Antibody changes against a DUF4783 domain-containing protein

This site on a DUF4783 domain-containing protein from Pinibacter posed a problem of mixed chemistry. Its strands exposed aromatic and aliphatic side chains among acids and bases, so an antibody had to cover nonpolar surface while accommodating charges of both signs. All structures and outcomes here came from computation, and none from experiment.

Target: MKLSIIGLLLTVFLVVNRDPKPEVAEMDSIVTALKYGDAGMLSRFFDSRIDIELPDKSDNFSRVQAQMILKDFFTNNVVQDFEIKHKGEKSGSQYCIGILMTKSGKYRTTLFMKQKGDKQLLQEISFQFTE

Starting Fv: VH: QVQLQQSGPEVVKPGASVKMSCKASGYTFTDYAMHWVRQKPGQGLDWIGYIDPEDGDTDYDEKFKGKATLTSDTSTSTAYMELSSLRSEDTAVYYCARQKFFMPFLRILGYWGQGTLVTVSS VL: DIVMTQSPDSLAVSLGERVTMNCKSSQSLFDEETGTDSLAWYQQKPGQSPKLLIYWGDLRNSGVPDRFSGSGSGTDFTLTISSVQAEDVAVYYCQQGLSGVTFGGGTKLEIK

The predicted pose of the binder on its target:
């Protein structure tokens, strides 16, 4: 009689208690998402609505719409790197200005976060073609 | 789609006051400052000031202090400007304009209403 | 008190011509907090509201045609229209946003 080993591959799923990341860590995660062109990772920091500006459109979008729009943008502009030019904070809200380097050109990228409770959420992101 | 719809034209006598409105739609009203700009007939653009609808904070160009009063109503997404002690040289088109960027210190006027004509005549 | 001076006051050109117009500020518009020049350009067509064309000296606002470009830094800025179209008939204003808001006097563009 052989014991079924397949059922023994189930380990106890540990509930991992995770401390909230510092507010600075949200900006670092956004910069990483930009470097990889990862709209899914960016969407973790969206508020219920986000203002997005692209060279051909500018509007206020739901979280789901924003993720789809940014995914399409990164599909059409394969990201090679993101370079921070300036970042700062005013009245608890953080901002970053940088250059998104893509195979189809460079984009001046501007993003603004808003403090909501203990979290920084992405309020606005803009990509404008520079070269 | 950001839209700013301003109230209709006003004809008033010298010494009167007028209160005009700017109804915003297509964005979160409290996230962006609302600016006001005057344009006298055949002339350029004069900045009046702004209001931050989140907390009601205002800043005015010096020549409009005591002349213009900026308020807002977040429940109706509407900004207001009241002009007092009107004179004939106050005849102008008055624009509301939403700031382009979230941060109040980045003063770029991204979206404009259609303007409200105020005519001051005896 | 930042003074904004535009030149020329007006110009008339033929369709398809290249046009430049200038904006000069009495002090630097460079914003050290953002690393940007606080300079914008607006177009106001006859009977219409102003429309944002260029911000931070050289960035086109969304939907603005490629024929519009901005250049310059600090105190001296230029708006260029590479090939003027009939619909470009307007007054063009520059604007500083570093200390309050101040508009230039405007440059009127006409087609001959």
């Amino acid at each position: 009689m052989k014991l079924s080993i397949i059922g023994l591959l189930l380990t106890v799923f540990l509930v991992v208690n995770r401390d909230p990341k510092p507010e600075v860590a949200e900006m670092d995660s956004i910069v990483t998402a930009l470097k990889y062109g990862d709209a899914g990772m960016l969407s973790r920091f969206f508020d219920s609505r986000i203002d997005i500006e692209l060279p051909d459109k500018s509007d206020n979008f739901s979280r789901v719409q924003a993720q789809m729009i940014l995914k399409d943008f990164f599909t059409n502009n394969v990201v090679q790197d993101f370079e921070i030019k300036h970042k700062g904070e005013k009245s608890g809200s953080q901002y970053c200005i940088g250059i998104l380097m893509t195979k189809s050109g460079k984009y001046r990228t501007t993003l603004f976060m808003k403090q909501k409770g203990d979290k920084q959420l992405l309020q606005e992101i803009s990509f404008q073609f520079t070269e | 789609q950001v839209q700013l719809q301003q109230s209709g034209p006003e004809v008033v006598k010298p010494g009167a006051s007028v209160k005009m409105s700017c109804k915003a739609s297509g964005y979160t009203f409290t996230d962006y400052a609302m600016h006001w700009v005057r344009q006298k007939p055949g002339q350029g653009l004069d900045w009046i000031g702004y209001i931050d609808p989140e907390d009601g904070d205002t800043d005015y160009d010096e020549k409009f202090k005591g002349k213009a009063t900026l308020t807002s109503d977040t429940s109706t997404s509407t900004a207001y400007m009241e002009l007092s002690s009107l004179r004939s040289e106050d005849t102008a088109v008055y624009y509301c304009a939403r700031q382009k960027f979230f941060m109040p210190f980045l003063r770029i006027l991204g979206y404009w209403g259609q303007g409200t004509l105020v005519t001051v005549s005896s | 008190d930042i003074v904004m001076t535009q030149s020329p006051d007006s110009l008339a050109v033929s369709l398809g011509e290249r046009v430049t117009m200038n904006c000069k500020s009495s002090q630097s518009l460079f914003d050290e907090e953002t690393g940007t020049d606080s300079l914008a350009w607006y177009q106001q067509k006859p009977g219409q509201s102003p429309k944002l064309l260029i911000y931070w000296g050289d960035l086109r606002n969304s939907g603005v045609p490629d024929r519009f470009s901005g250049s310059g830094s600090g105190t001296d800025f230029t708006l260029t229209i590479s090939s003027v179209q009939a619909e470009d008939v307007a007054v063009y204003y520059c604007q500083q946003g570093l200390s309050g808001v101040t508009f230039g006097g405007g440059t009127k563009l006409e087609i001959k």

HC and LC mark the antibody's heavy and light chains, each numbered sequentially. In the starting model, CDR-H3 covered target Y95 and F112, while HC D31 and HC E54 paired with target K114, and HC K100 with target E53. CDR-L1 lay near target H86 and I97, and CDR-L2 stretched from target I97 to E53.

The first mutant, HC D31R, was predicted to diminish binding sharply. The aspartate had formed a salt bridge with target K114 and a hydrogen bond with target Q123. With arginine, the antibody could not be placed reliably, so repulsion from that lysine was only a plausible inference.

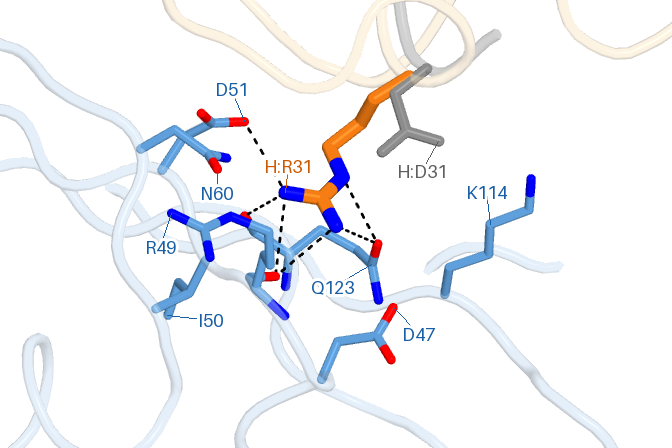
HC D31R near target D51, K114 and Q123, with the old side chain gray, the new one orange and target residues blue. These views use one predicted model apiece and draw its polar contacts as dashes; a bond that most other predictions lack is treated as absent in the text.

With HC Y111L, LC E33D and LC T34L together, computed binding went down. LC D33 gained a salt bridge to target K90, and LC L34 reached target Y95 as well as I97, but HC L111 lost the tyrosine's hydrogen bond to target S58. That loss may have outweighed the gains, though the changes were not separated.

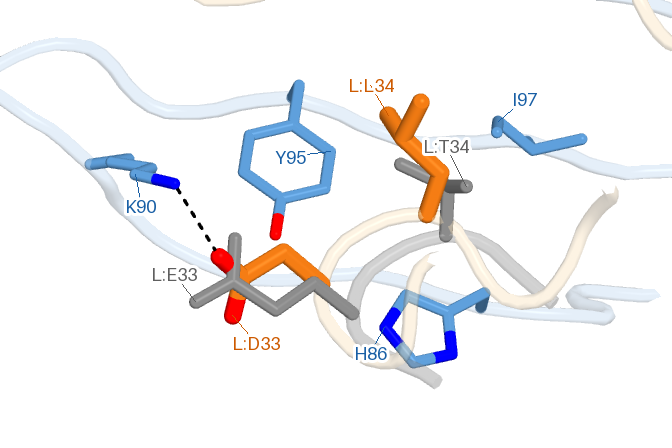
LC E33D and LC T34L beside target H86, K90, Y95 and I97.

LC T34D alone had a negative predicted effect. Threonine had rested against target I97, whereas aspartate lay against target H86. A carboxylate was probably a poor substitute for threonine's methyl group beside the nonpolar isoleucine.

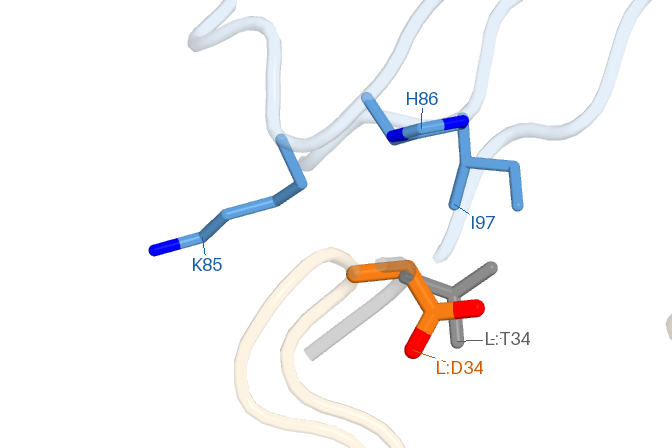
LC T34D near target H86 and I97, with the old binder laid onto the new pose.

Combining HC Y32A with HC K100R made the modelled interaction weaker. Arginine kept the salt bridge to target E53 and added a hydrogen bond to target S58. Alanine gave up the tyrosine's hydrogen bonds and packing with target D51 and E124, which seemed the likelier cost.

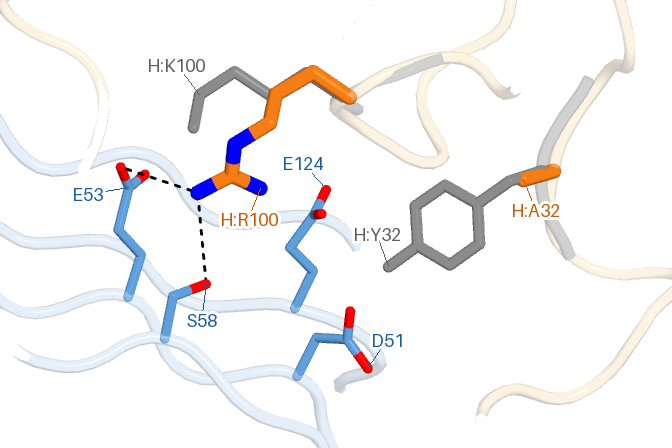
HC K100R and HC Y32A with target D51, E53, S58 and E124.

LC D58E was predicted to boost binding, and this mutant replaced the start as the current lead. Aspartate had made no lasting contact, while glutamate, one methylene longer, hydrogen-bonded to target T130. Elsewhere, HC D52 and HC E54 gained salt bridges to target K90, and LC G63 lost its backbone bond to target P55. The extra reach probably helped, although these distant adjustments could also have contributed.

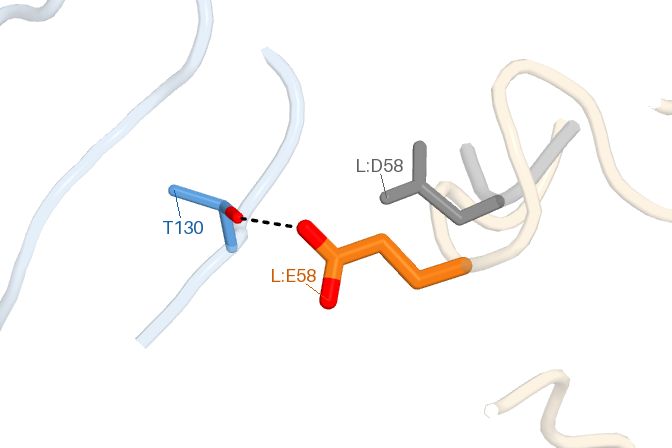
LC D58E beside target T130.

Computed binding fell steeply when HC Y32H, HC M103L and LC E33I were added to the current lead. HC H32 kept a hydrogen bond to target E124, HC L103 touched target F112 in place of methionine's Y95, I97 and T110, and packing at LC position 33 moved from target H86 to Y95. The antibody shifted and lost its salt bridges to target K90, leaving no single change clearly responsible.

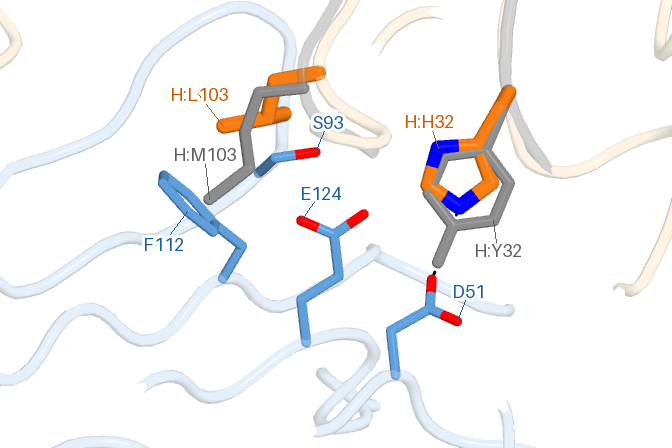
HC M103L and HC Y32H near target D51, F112 and E124, with the old binder laid onto the new pose.

The mutant carrying HC F105V and LC S62F was expected to be a weaker binder. Valine lost the phenyl ring's contact with target Y95. LC F62 lay against target E53, K57 and S58, but without serine's hydrogen bonds to target E53, Q128 and the L54 backbone. LC E58 also let go of target T130. Either lost aromatic packing or lost polar contacts could have accounted for the decline.

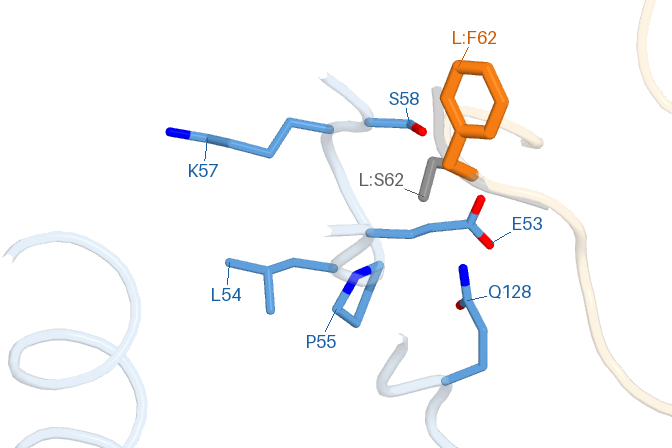
LC S62F among target E53, L54, K57, S58 and Q128.

For HC D31Q, HC F101R and LC W56Y, the predicted effect was strongly negative. HC R101 formed salt bridges with target E53 and E124, where phenylalanine had touched target T110. However, HC Q31 traded the salt bridge to target K114 for a hydrogen bond to Q123, and LC Y56 only grazed target R108, where tryptophan had covered both I97 and R108. The pose moved, and the new ion pairs apparently could not repay the losses.

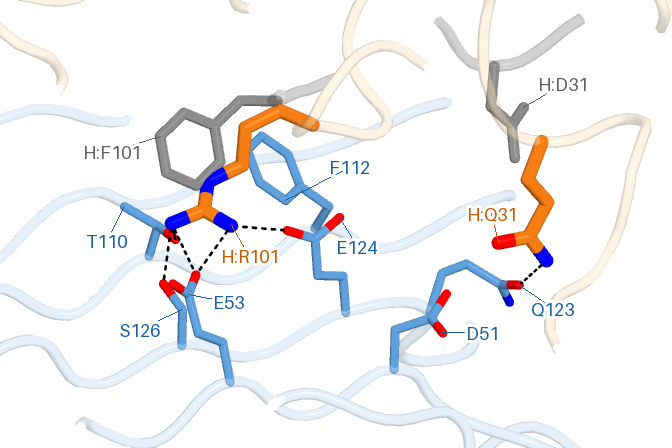
HC F101R and HC D31Q with target E53, F112, Q123, E124 and S126.

HC Y32R by itself weakened the modelled interaction. Tyrosine's hydrogen bond to target E124 became a salt bridge, but HC E54 and HC F102 lost contacts with target K90, and HC D31 with target F112. Matching the local charge therefore seemed insufficient, perhaps because tyrosine's shape better supported the surrounding fit.

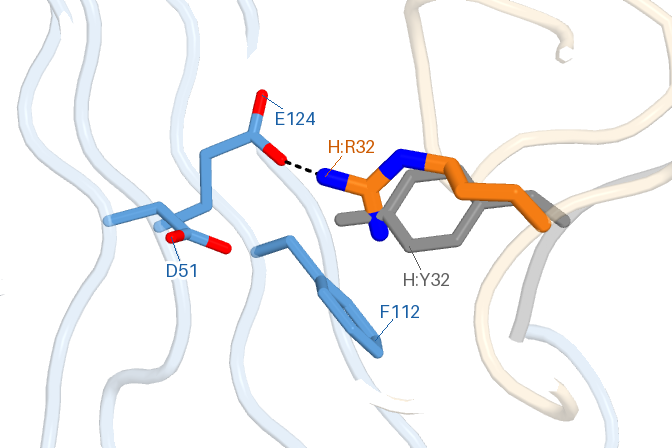
HC Y32R near target D51, F112 and E124.

Together, HC D31M, HC D52Y and HC P104Y sent computed binding far down. The aspartates had paired with target K114 and K90, respectively, and the proline had rested against K90. No dependable pose emerged to show new contacts. Removing acids beside lysines while adding bulk was a possible cause.

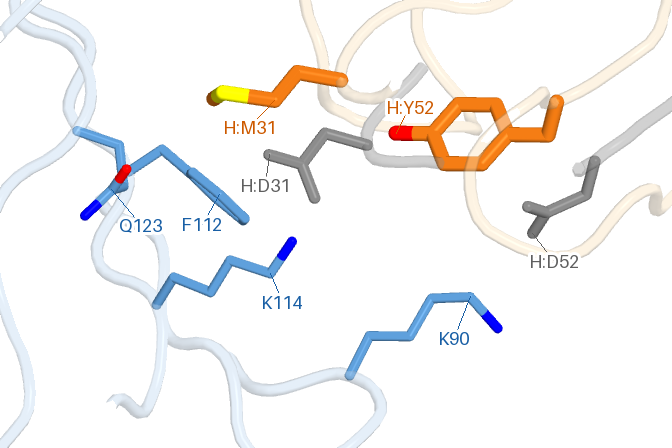
HC D31M and HC D52Y with target K90, F112, K114 and Q123.

HC D52E with HC F102S was predicted to diminish binding. Glutamate kept the charge but lost the salt bridge to target K90. In a shifted pose, serine hydrogen-bonded to target E124, whereas phenylalanine had spanned target K90, S93, Y95 and F112. A small polar side chain probably could not replace that broad cover.

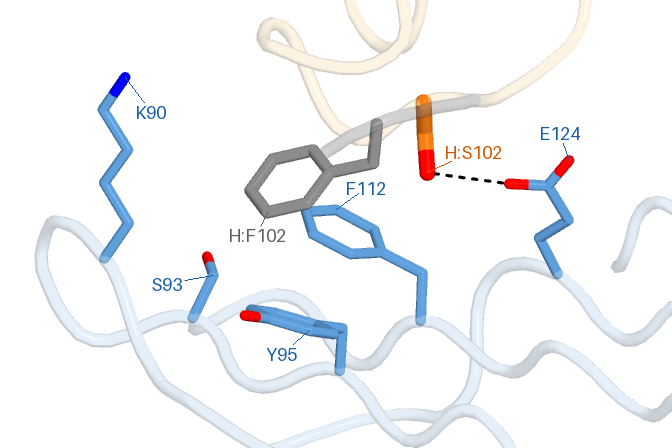
HC F102S among target K90, S93, Y95, F112 and E124.

LC N61G left computed binding about the same and was not kept. Asparagine had only brushed target E53 and Q128, and glycine still brushed Q128. Neighbouring LC R60 and LC S62 lost hydrogen bonds while LC G35 gained one to target R108, so the asparagine side chain appeared to contribute little overall.

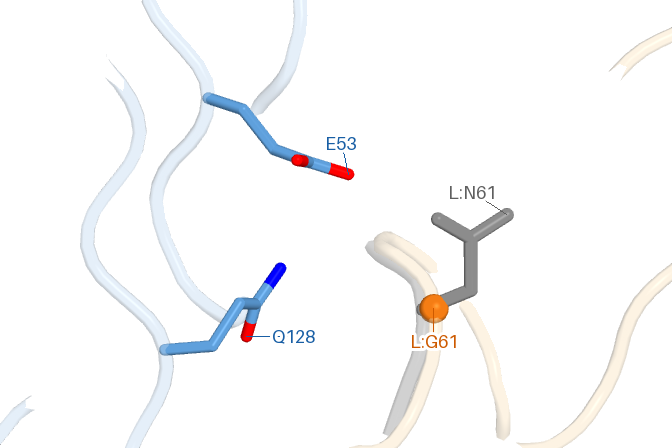
LC N61G beside target E53 and Q128.

The modelled interaction got stronger with HC G26R and LC Y55F, and both joined LC D58E in the current lead. LC F55 settled against target Q128, which tyrosine had only skimmed, and HC R26 lightly touched target D59 and N60, where glycine had no steady partner. As the pose shifted, HC Y32 engaged target D51, and HC D52 and HC E54 released target K90. Removing the hydroxyl may have let the ring sit closer, but neither change was tested alone.

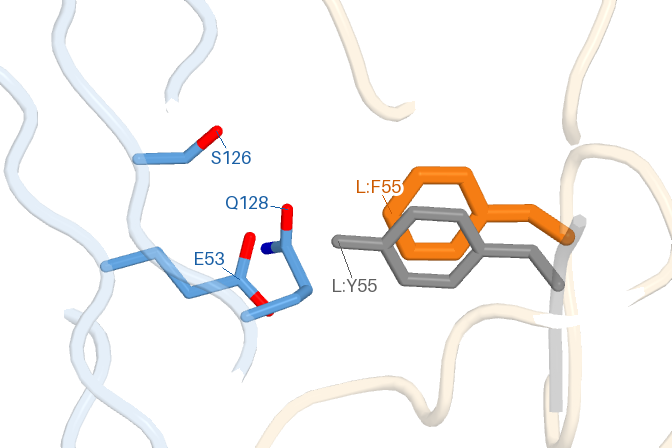
LC Y55F near target E53, S126 and Q128.

A mutant with HC K100H, LC G35Q and LC E58Y was expected to be a much weaker binder. In the current lead, HC K100 paired with target E53, LC E58 now paired with target R108, and LC G35 just reached target H86. The mutant gave no trustworthy pose. Mostly neutral histidine and neutral tyrosine would presumably have forfeited those salt bridges.

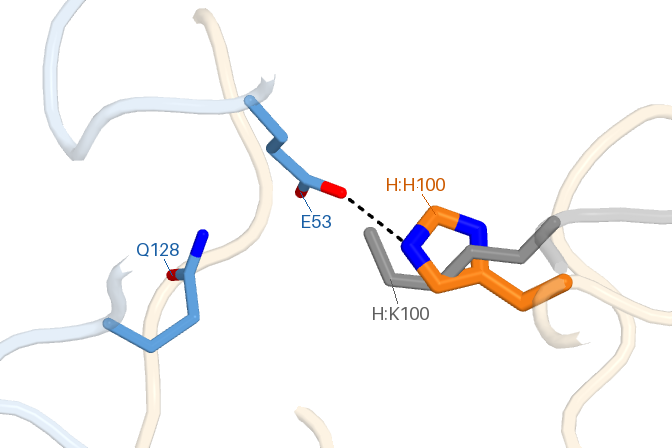
HC K100H with target E53 and Q128.

HC Q99N, LC N61H and LC V101I had a positive predicted effect and were all carried forward. Histidine hydrogen-bonded to target E53, which asparagine had scarcely reached, while the other changed positions had no steady target contact before or after. HC M103 also gained packing with target K90 and Q94, and LC E33 a salt bridge to K90. Histidine offered the most direct explanation, but indirect effects of its companions on loop shape remained possible.

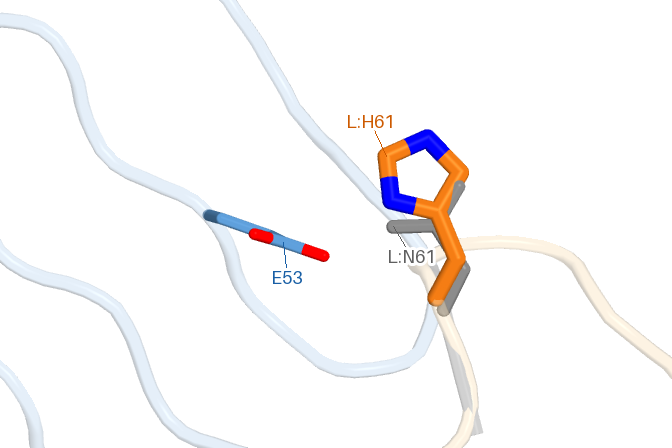
LC N61H beside target E53.

This mutant was the best overall, with predicted binding far stronger than at the start. It carried HC G26R and Q99N, together with LC Y55F, D58E, N61H and V101I.

Final Fv: VH: QVQLQQSGPEVVKPGASVKMSCKASRYTFTDYAMHWVRQKPGQGLDWIGYIDPEDGDTDYDEKFKGKATLTSDTSTSTAYMELSSLRSEDTAVYYCARNKFFMPFLRILGYWGQGTLVTVSS VL: DIVMTQSPDSLAVSLGERVTMNCKSSQSLFDEETGTDSLAWYQQKPGQSPKLLIFWGELRHSGVPDRFSGSGSGTDFTLTISSVQAEDVAVYYCQQGLSGITFGGGTKLEIK

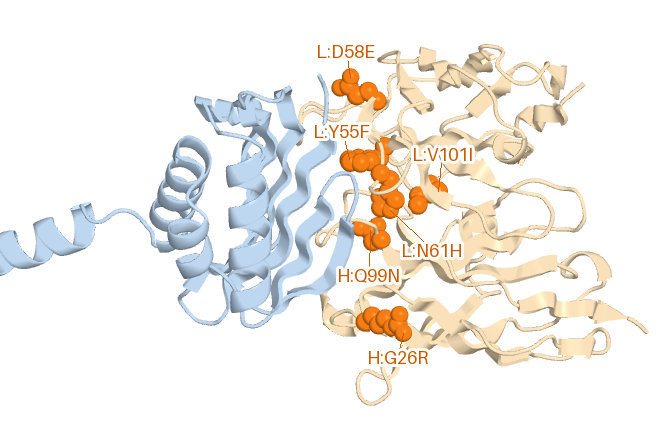
The whole final complex, with the target pale blue, the binder pale orange and side chains that differ from the start as orange spheres.

The predictions favored a large nonpolar centre bordered by well-placed polar groups. In the confidently modelled final interface, HC F101, F102, M103, F105 and L106 covered the patch around target Y95 and F112. LC T34 and W56 covered target I97, and LC F55 lay against target Q128. Around them, acids met target bases: HC D31 and E54 at K114, LC E33 at K90, and the longer acid LC E58 at R108. Target E53 was served by a positive charge at HC K100 and hydrogen bonding from LC H61 and the small LC S62. Tyrosines suited HC position 32, beside target D51 and E124, and HC position 111, beside target S58.

The predictions argued most consistently against replacing HC D31 or HC Y32, and also against an acid at LC position 34. Mutants that shrank interface aromatics fared poorly too, though always with other changes present. New salt bridges often failed to raise computed binding when existing packing or hydrogen bonds were lost. The favored designs kept the nonpolar side chains of CDR-H3 and added contacts where CDR-L2 and its neighbouring framework had fallen just short of the target.